# A nanobody against a YdhG-like protein from Occultella

The surface that this nanobody covers is a patchwork of strands, loops and a little helix, with hydrophobic side chains lying among glycines and polar and charged groups. It belongs to the target, a YdhG-like domain-containing protein from Occultella, and the sequence used may be a single domain of that protein.

Target sequence: MGGRVEDVTGGLDAPVREIVQRLRDLVAGTIPQVLEEPDPASGLIGYSFKPGTYTFLVAGIAPHTAHVNLMFARGAELADHDPGELLEGTGKRARHIRFVTATDVDRPGIQELLAEAARRTPRP

Starting nanobody (VHH): QLQLVESGGGLVQAGGSLRLSCTASGSPFSMGWFRQGPGKEREFVAVIFIELDFTYYVDSVKGRFTISRDNAKNTLYLQMNSLKSEDTAVYYCAAKRADNRNKIYWGKGTRVTVSS

Computed backbone of the complex, before any changes:
Amino acid sequence: MGGRVEDVTGGLDAPVREIVQRLRDLVAGTIPQVLEEPDPASGLIGYSFKPGTYTFLVAGIAPHTAHVNLMFARGAELADHDPGELLEGTGKRARHIRFVTATDVDRPGIQELLAEAARRTPRP
Amino acid sequence: QLQLVESGGGLVQAGGSLRLSCTASGSPFSMGWFRQGPGKEREFVAVIFIELDFTYYVDSVKGRFTISRDNAKNTLYLQMNSLKSEDTAVYYCAAKRADNRNKIYWGKGTRVTVSS
């Protein structure tokens, strides 16, 4: 594997690091076979079904100074599984959910979106 | 496998604008910009994931810099507006292929100097 999680998170304030840790736990708990792939050069902790490639990317954790985005590589396909309208973004494929506090991770619907994203992602 | 050629650097007054270009040979999965200011380590600026049409910026440039791409020309742009002296740096184009995310291809860099 390439980088380490702390290479992505090492400069973040404690509240942002807590959001990251909560999201890491949520993704791993929702998609137990998913592989965690830190990508410091892109500022992203990736989650995919095959290491070393972006083809099987499900999701990613993208921390910022004061918030964290959970990116869904195929988020545009997930609208009918998002009754809470958590997904933001206007790209062709990707969408994200924004987290400002750690309790934002407790909002309903996030696990269903992760599970559906995993179901829609190709397997190697 | 990927070769990257940057252009567009130069001297500009604070508050001004520049557009950097980077042309890639080959088929990158992502392209982006890094910069290295005097006495500093190389830092991330912006990235586009071409297949996903997803972009990401470091907070310090958000709202001032725009990354974009011309698919027909295989060219990445960085539009830099409202430039500040702290934006002075050598700007590097970077790219990754889909088949190996651990290999970063780098351009030679283009210098941007923001004067007051």
């Amino acid at each position: 594997m390439g980088g380490r999680v702390e290479d992505v998170t090492g400069g973040l304030d404690a509240p942002v690091r807590e959001i990251v840790q909560r999201l890491r736990d949520l993704v791993a708990g929702t998609i137990p076979q998913v592989l965690e792939e830190p990508d410091p050069a892109s500022g992203l902790i990736g989650y995919s079904f095959k290491p070393g490639t972006y083809t099987f990317l499900v999701a990613g954790i993208a921390p910022h100074t004061a918030h964290v985005n959970l990116m869904f590589a195929r988020g545009a396909e997930l609208a009918d599984h998002d009754p809470g309208e958590l997904l933001e973004g206007t790209g062709k494929r990707a969408r994200h959910i924004r987290f400002v506090t750690a309790t934002d991770v407790d909002r309903p619907g996030i696990q269903e979106l992760l599970a559906e994203a995993a179901r829609r992602t190709p397997r190697p | 496998q990927l070769q990257l050629v940057e252009s567009g650097g130069g001297l500009v007054q604070a508050g001004g604008s520049l557009r950097l270009s980077c042309t890639a040979s080959g088929s990158p999965f992502s392209m982006g910009w890094f910069r290295q200011g005097p006495g500093k380590e190389r830092e991330f600026v912006a990235v586009i994931f071409i297949e996903l049409d997803f972009t990401y910026y470091v907070d310090s440039v958000k709202g001032r810099f725009t990354i974009s791409r011309d698919n027909a020309k295989n060219t990445l742009y960085l539009q830099m507006n409202s430039l500040k002296s702290e934006d002075t740096a050598v700007y590097y184009c970077a790219a990754k292929r889909a088949d190996n995310r651990n290999k970063i291809y780098w351009g030679k860099g283009t210098r941007v100097t923001v004067s007051s």

Every gain, loss and neutral effect below is a computational estimate, and the structures are likewise computed, not measured. Each mutant is made from the best design so far, called the parent, and compared with it. Numbering runs sequentially along each chain and follows no antibody scheme.

## The tip of CDR2

For the Leu52 to Ile mutant, predicted binding to the target improves greatly. The starting design has no reliable placement on the target, so the contacts of Leu52 are unknown. In the mutant, binder Ile52 rests against target Tyr54, Met71, Ala73 and Arg93, which offer a largely nonpolar surface if the arginine's aliphatic stem is included. Isoleucine is the same size as leucine but branches nearer the backbone, which suggests that the gain comes from shape or loop conformation. This mutant becomes the parent.

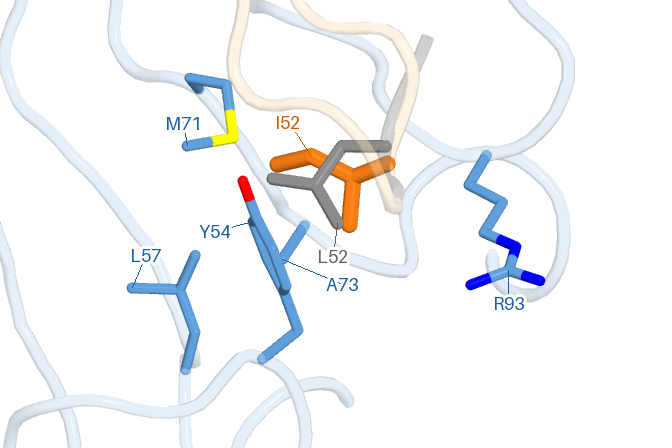
Leu52 to Ile, with the old side chain in gray, the new one in orange, and target Tyr54, Leu57, Met71, Ala73 and Arg93 in blue. Each close-up shows one of several predicted models, with close polar atoms joined by dashes; the discussion ignores those that don't recur across predictions.

## The flanks of CDR3

When introduced into this binder, Arg97 to Glu improves computed binding. Neither side chain keeps a consistent contact with the target, so the contacts do not explain the gain. Reversing the charge might alter the wider electrostatics or the way CDR3 settles, since the loop is rich in basic residues. Glu97 is carried forward with Ile52.

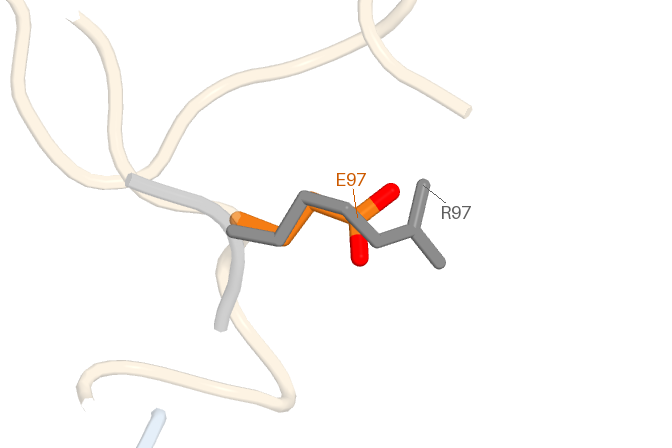
Arg97 to Glu, with no target residue near enough to be drawn.

The Ile104 to Val mutant is predicted to bind the target much worse. Both residues only graze target Ala41, but over in CDR2, binder Ile52 loses a contact that it makes with target Ala94 in the parent. The local contacts hardly account for so large a loss; perhaps the missing carbon helps support CDR3 and thereby sets how the binder sits. Ile104 stays.

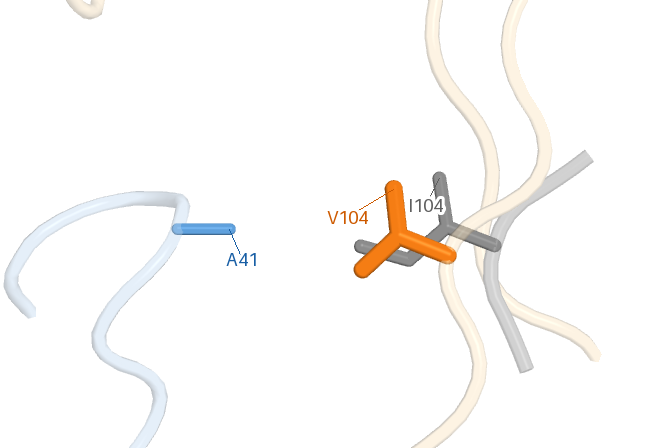
Ile104 to Val, beside target Ala41.

For the Ile104 to Leu mutant, the computed result is approximate parity with the parent. Leucine brushes target Ala41 just as isoleucine does. Taken with the valine mutant, this suggests that position 104 depends more on hydrophobic volume than on where the side chain branches. The mutation is not kept.

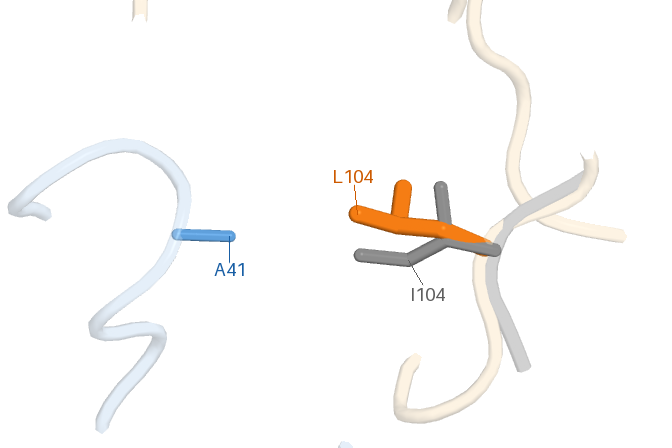
Ile104 to Leu, beside target Ala41.

## Around target Tyr54 and Asp39

With Glu51 to Asp in CDR2, the binder is expected to hold the target far less firmly. Binder Glu51 lies against target Tyr54, whereas the mutant no longer settles into a dependable pose. Aspartate keeps the charge but is one methylene shorter, so reach or packing surface seems to be what the glutamate provides. The parent keeps Glu51.

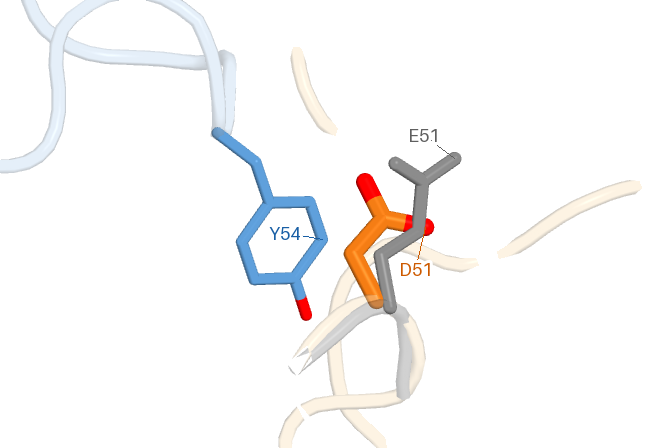
Glu51 to Asp near target Tyr54, with the mutant laid onto the parent's pose.

For the mutant combining Glu51 to Asp with Lys96 to Arg and Ala98 to Arg in CDR3, predicted binding deteriorates sharply. Here binder Asp51 does lie against target Tyr54, and Arg96 preserves the salt bridge that Lys96 makes to target Asp39. Binder Ala98 lightly touches target Gly52 and Thr53, while Arg98 skims Gly52 and Tyr54. These small shifts do not explain the loss. Asp51 is a reasonable suspect because it is damaging alone, though the other mutations may contribute. The combination is dropped.

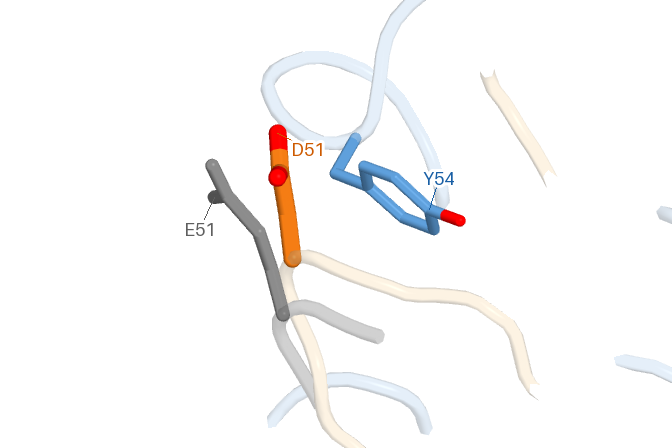
Glu51 to Asp in the combined mutant, with target Tyr54.

Introduced by itself, Lys96 to Arg has essentially no effect on modelled binding. Both side chains form a salt bridge with target Asp39, whose carboxylate appears to accept either an ammonium or a guanidinium partner. This also makes Arg96 an unlikely sole cause of the preceding loss. The parent is unchanged.

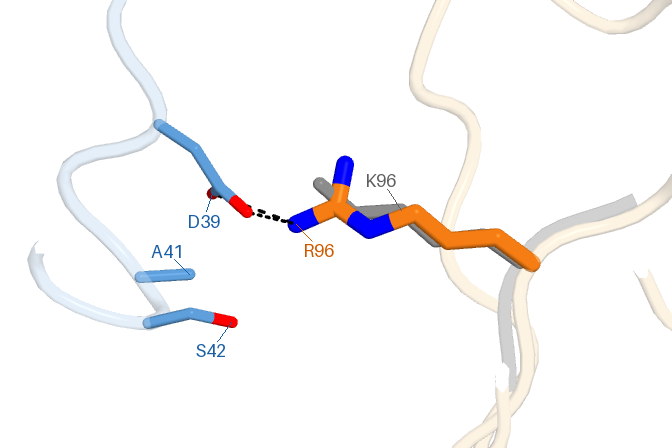
Lys96 to Arg, with target Asp39, Ala41 and Ser42.

The Phe49 to Ile mutant, altered near the start of CDR2, is predicted to bind much worse. The ring of binder Phe49 sits against target Leu44 and Tyr54, and with isoleucine the complex cannot be placed with confidence. Hydrophobicity alone is apparently not enough: a broad, flat ring may span these target side chains in a way that a short, branched one cannot. Phe49 is retained.

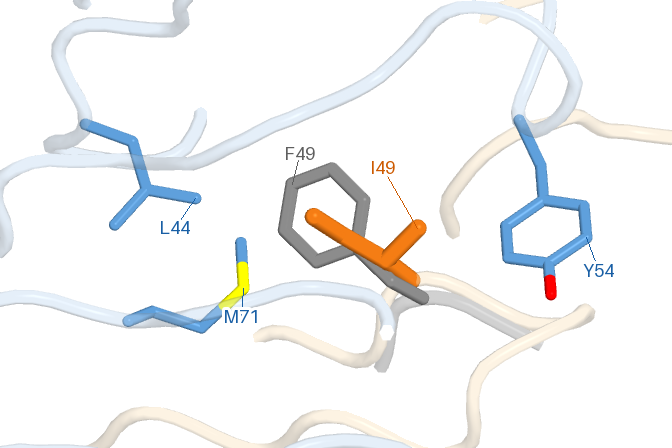
Phe49 to Ile, with target Leu44, Tyr54 and Met71.

## CDR1 against target Gly52, Thr53 and Tyr54

For the Phe29 to Leu mutant, the computed result is a large loss relative to the parent. Binder Phe29 covers target Gly52, Thr53 and Tyr54, and its backbone makes a hydrogen bond to Tyr54. Leu29 still meets Thr53 and Tyr54 but gives up Gly52 and the hydrogen bond, and binder Ile52 loses touch with target Ala94. The smaller side chain probably seats the loop less well. The mutation is discarded.

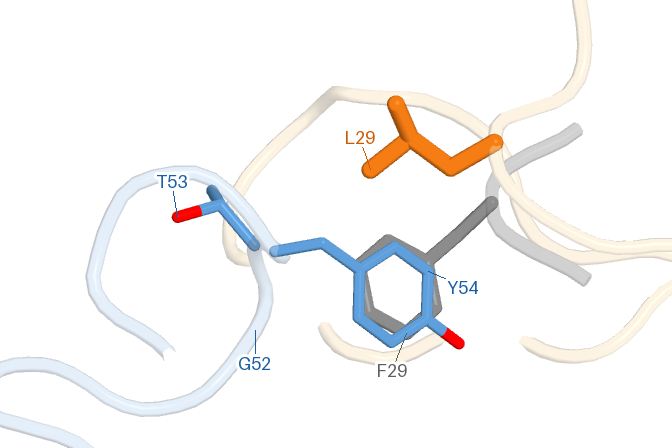
Phe29 to Leu, with target Gly52, Thr53 and Tyr54.

With Phe29 to Trp, the binder is expected to hold the target less firmly, though the loss is milder than with leucine. Trp29 keeps the packing against target Gly52, Thr53 and Tyr54, along with the backbone hydrogen bond, yet binder Ile52 again parts from target Ala94. An aromatic ring seems to suit this stretch, where glycine leaves the target backbone accessible, but the larger indole may nudge the rest of the interface out of position. Phe29 stays.

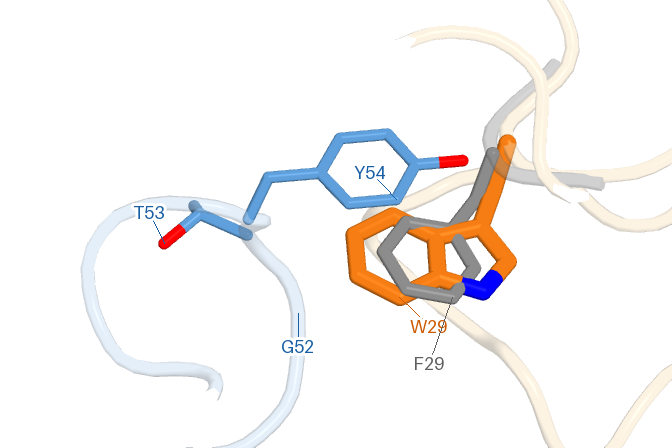
Phe29 to Trp, with target Gly52, Thr53 and Tyr54.

## The strand after CDR2 and the surrounding loops

For the Tyr56 to Asp mutant, predicted binding deteriorates greatly. Binder Tyr56, on the strand leaving CDR2, nestles against target Leu44, Ala62, Pro63 and His64 and makes a hydrogen bond to the backbone of Pro63. The mutant has no trustworthy pose. Aspartate is probably too short to reproduce these contacts, and it would bring a charge to a mostly nonpolar patch. The parent keeps Tyr56.

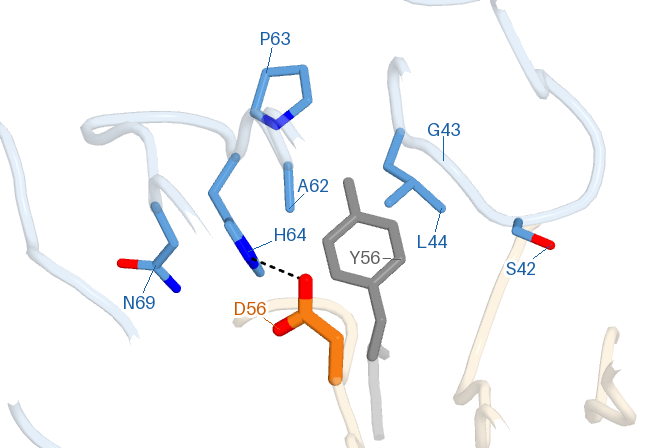
Tyr56 to Asp, with target residues including Leu44, Ala62, Pro63 and His64.

When introduced into CDR3, Arg101 to His leaves computed binding about the same. Binder Arg101 forms a salt bridge with target Glu37 and leans on Pro51 and Gly52, while His101 retains only the Gly52 contact. The salt bridge therefore seems to add little overall, as is common when an ion pair must compete with water. Histidine is not adopted.

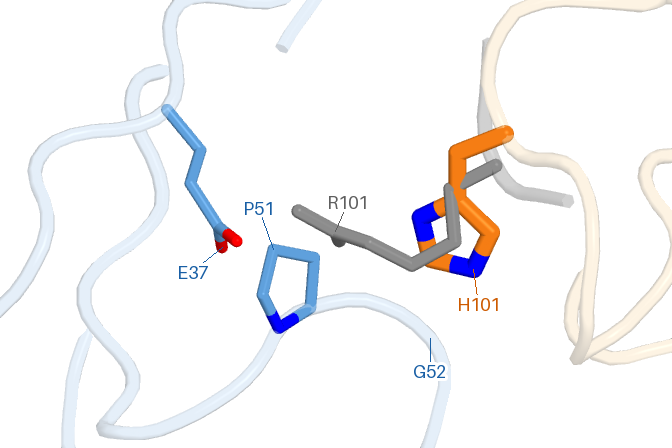
Arg101 to His, with target Glu37, Pro51 and Gly52.

The Tyr56 to Leu mutant is predicted to bind the target much worse. In place of the tyrosine's fit against target Leu44 and the stretch from Ala62 to His64, there is again no well-defined complex. Since a nonpolar replacement also fares badly, an unwelcome charge cannot be the whole explanation at this position. The ring, its hydrogen-bonding hydroxyl or both are likely to matter, and these mutants do not separate them. Tyr56 remains.

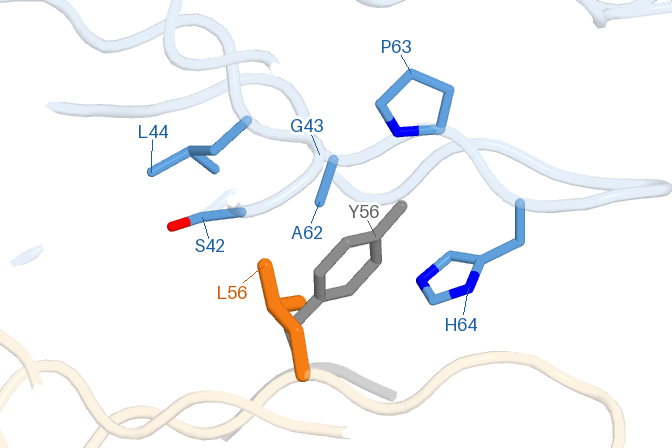
Tyr56 to Leu, with target Ser42, Gly43, Leu44, Ala62, Pro63 and His64.

For the Ser30 to Ile mutant in CDR1, the modelled result is a large loss relative to the parent. Binder Ser30 makes only glancing contact with target Tyr54, yet with isoleucine the placement of the binder becomes uncertain. The bulkier, branched side chain may crowd the tyrosine or distort the loop that carries binder Phe29. A light contact need not mean that there is room to grow. Ser30 is kept.

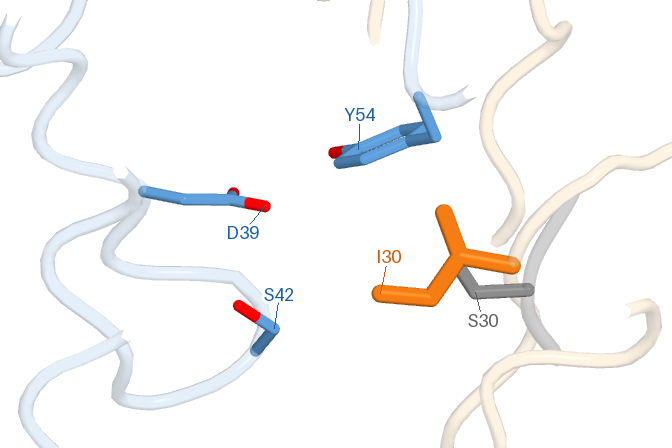
Ser30 to Ile, with target Asp39, Ser42 and Tyr54.

## The target-facing side of CDR3

With Lys96 to Arg, Ala98 to Arg and Arg101 to Val together, the binder is expected to hold the target more firmly. Binder Arg96 maintains the salt bridge to target Asp39, and the faint contacts of position 98 move from target Gly52 and Thr53 to Gly52 and Tyr54. Binder Val101 gives up target Glu37 and Pro51, keeps Gly52 and now meets Met1. New hydrogen bonds appear nearby, between the backbones of binder Asp99 and target Gly52, and from binder Asn102 to the backbone of target Gly2.

The loop appears to settle more closely against the target. Arg96 alone is neutral, but neither Arg98 nor Val101 is tested by itself, so the gain belongs to the combination. All three mutations pass into the new parent.

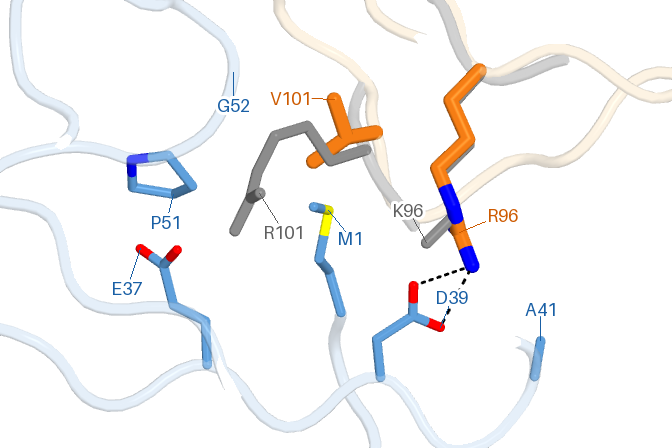
Arg101 to Val and Lys96 to Arg, with target Met1, Glu37, Asp39, Ala41, Pro51 and Gly52.

For the Arg96 to Met mutant, predicted binding deteriorates severely. Binder Arg96 pairs with target Asp39, whereas the methionine mutant yields no convincing pose. Methionine is long and flexible but uncharged. Because lysine and arginine perform alike here, the positive charge is probably the feature that counts. Arg96 is retained.

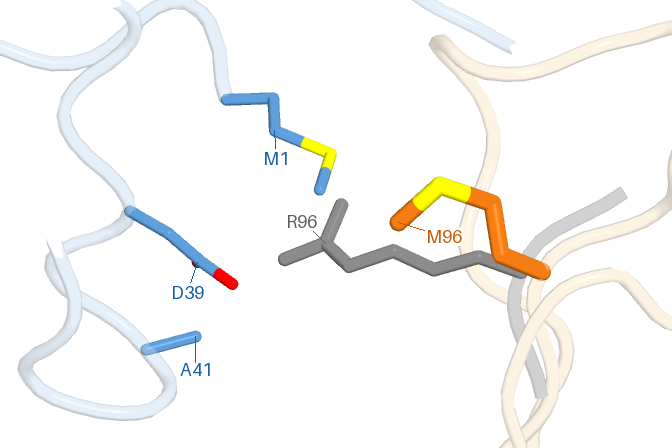
Arg96 to Met near target Met1, Asp39 and Ala41, with the mutant laid onto the parent's pose.

## The whole interface

The best design overall carries Leu52 to Ile, Lys96 to Arg, Arg97 to Glu, Ala98 to Arg and Arg101 to Val. It is predicted to bind far better than the starting nanobody, and its interface is modelled with confidence.

Final sequence: QLQLVESGGGLVQAGGSLRLSCTASGSPFSMGWFRQGPGKEREFVAVIFIEIDFTYYVDSVKGRFTISRDNAKNTLYLQMNSLKSEDTAVYYCAARERDNVNKIYWGKGTRVTVSS

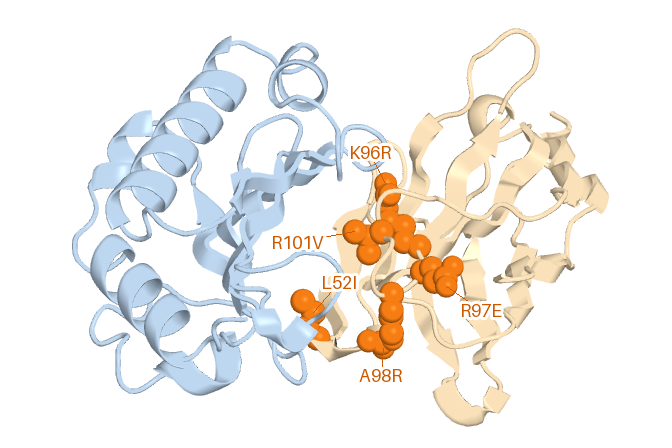
The final complex, with the target in pale blue, the binder in pale orange and the side chains that differ from the start as orange spheres.

The predictions favor a binder that surrounds target Tyr54 with closely fitted side chains: phenylalanine at binder positions 29 and 49, glutamate at 51, isoleucine at 52 and a small residue such as serine at 30. The backbones of binder Phe29 and Ile50 also make hydrogen bonds to that tyrosine. Further out, they favor tyrosine at 56 against target Leu44 and Pro63, and lysine or arginine at 96 opposite target Asp39. Binder Phe34, Phe44, Phe54 and Asp59 also contact the target, but their importance is untested.

CDR3 offers more latitude. The salt bridge from binder position 101 to target Glu37 appears dispensable, and the predictions prefer Val101 in company with Arg96 and Arg98, glutamate over arginine at 97, and isoleucine or leucine at 104. They argue against shortening the side chains at 51 or 104, enlarging those at 29 or 30, removing the charge at 96, or replacing the rings at 29, 49 and 56 with nonaromatic side chains.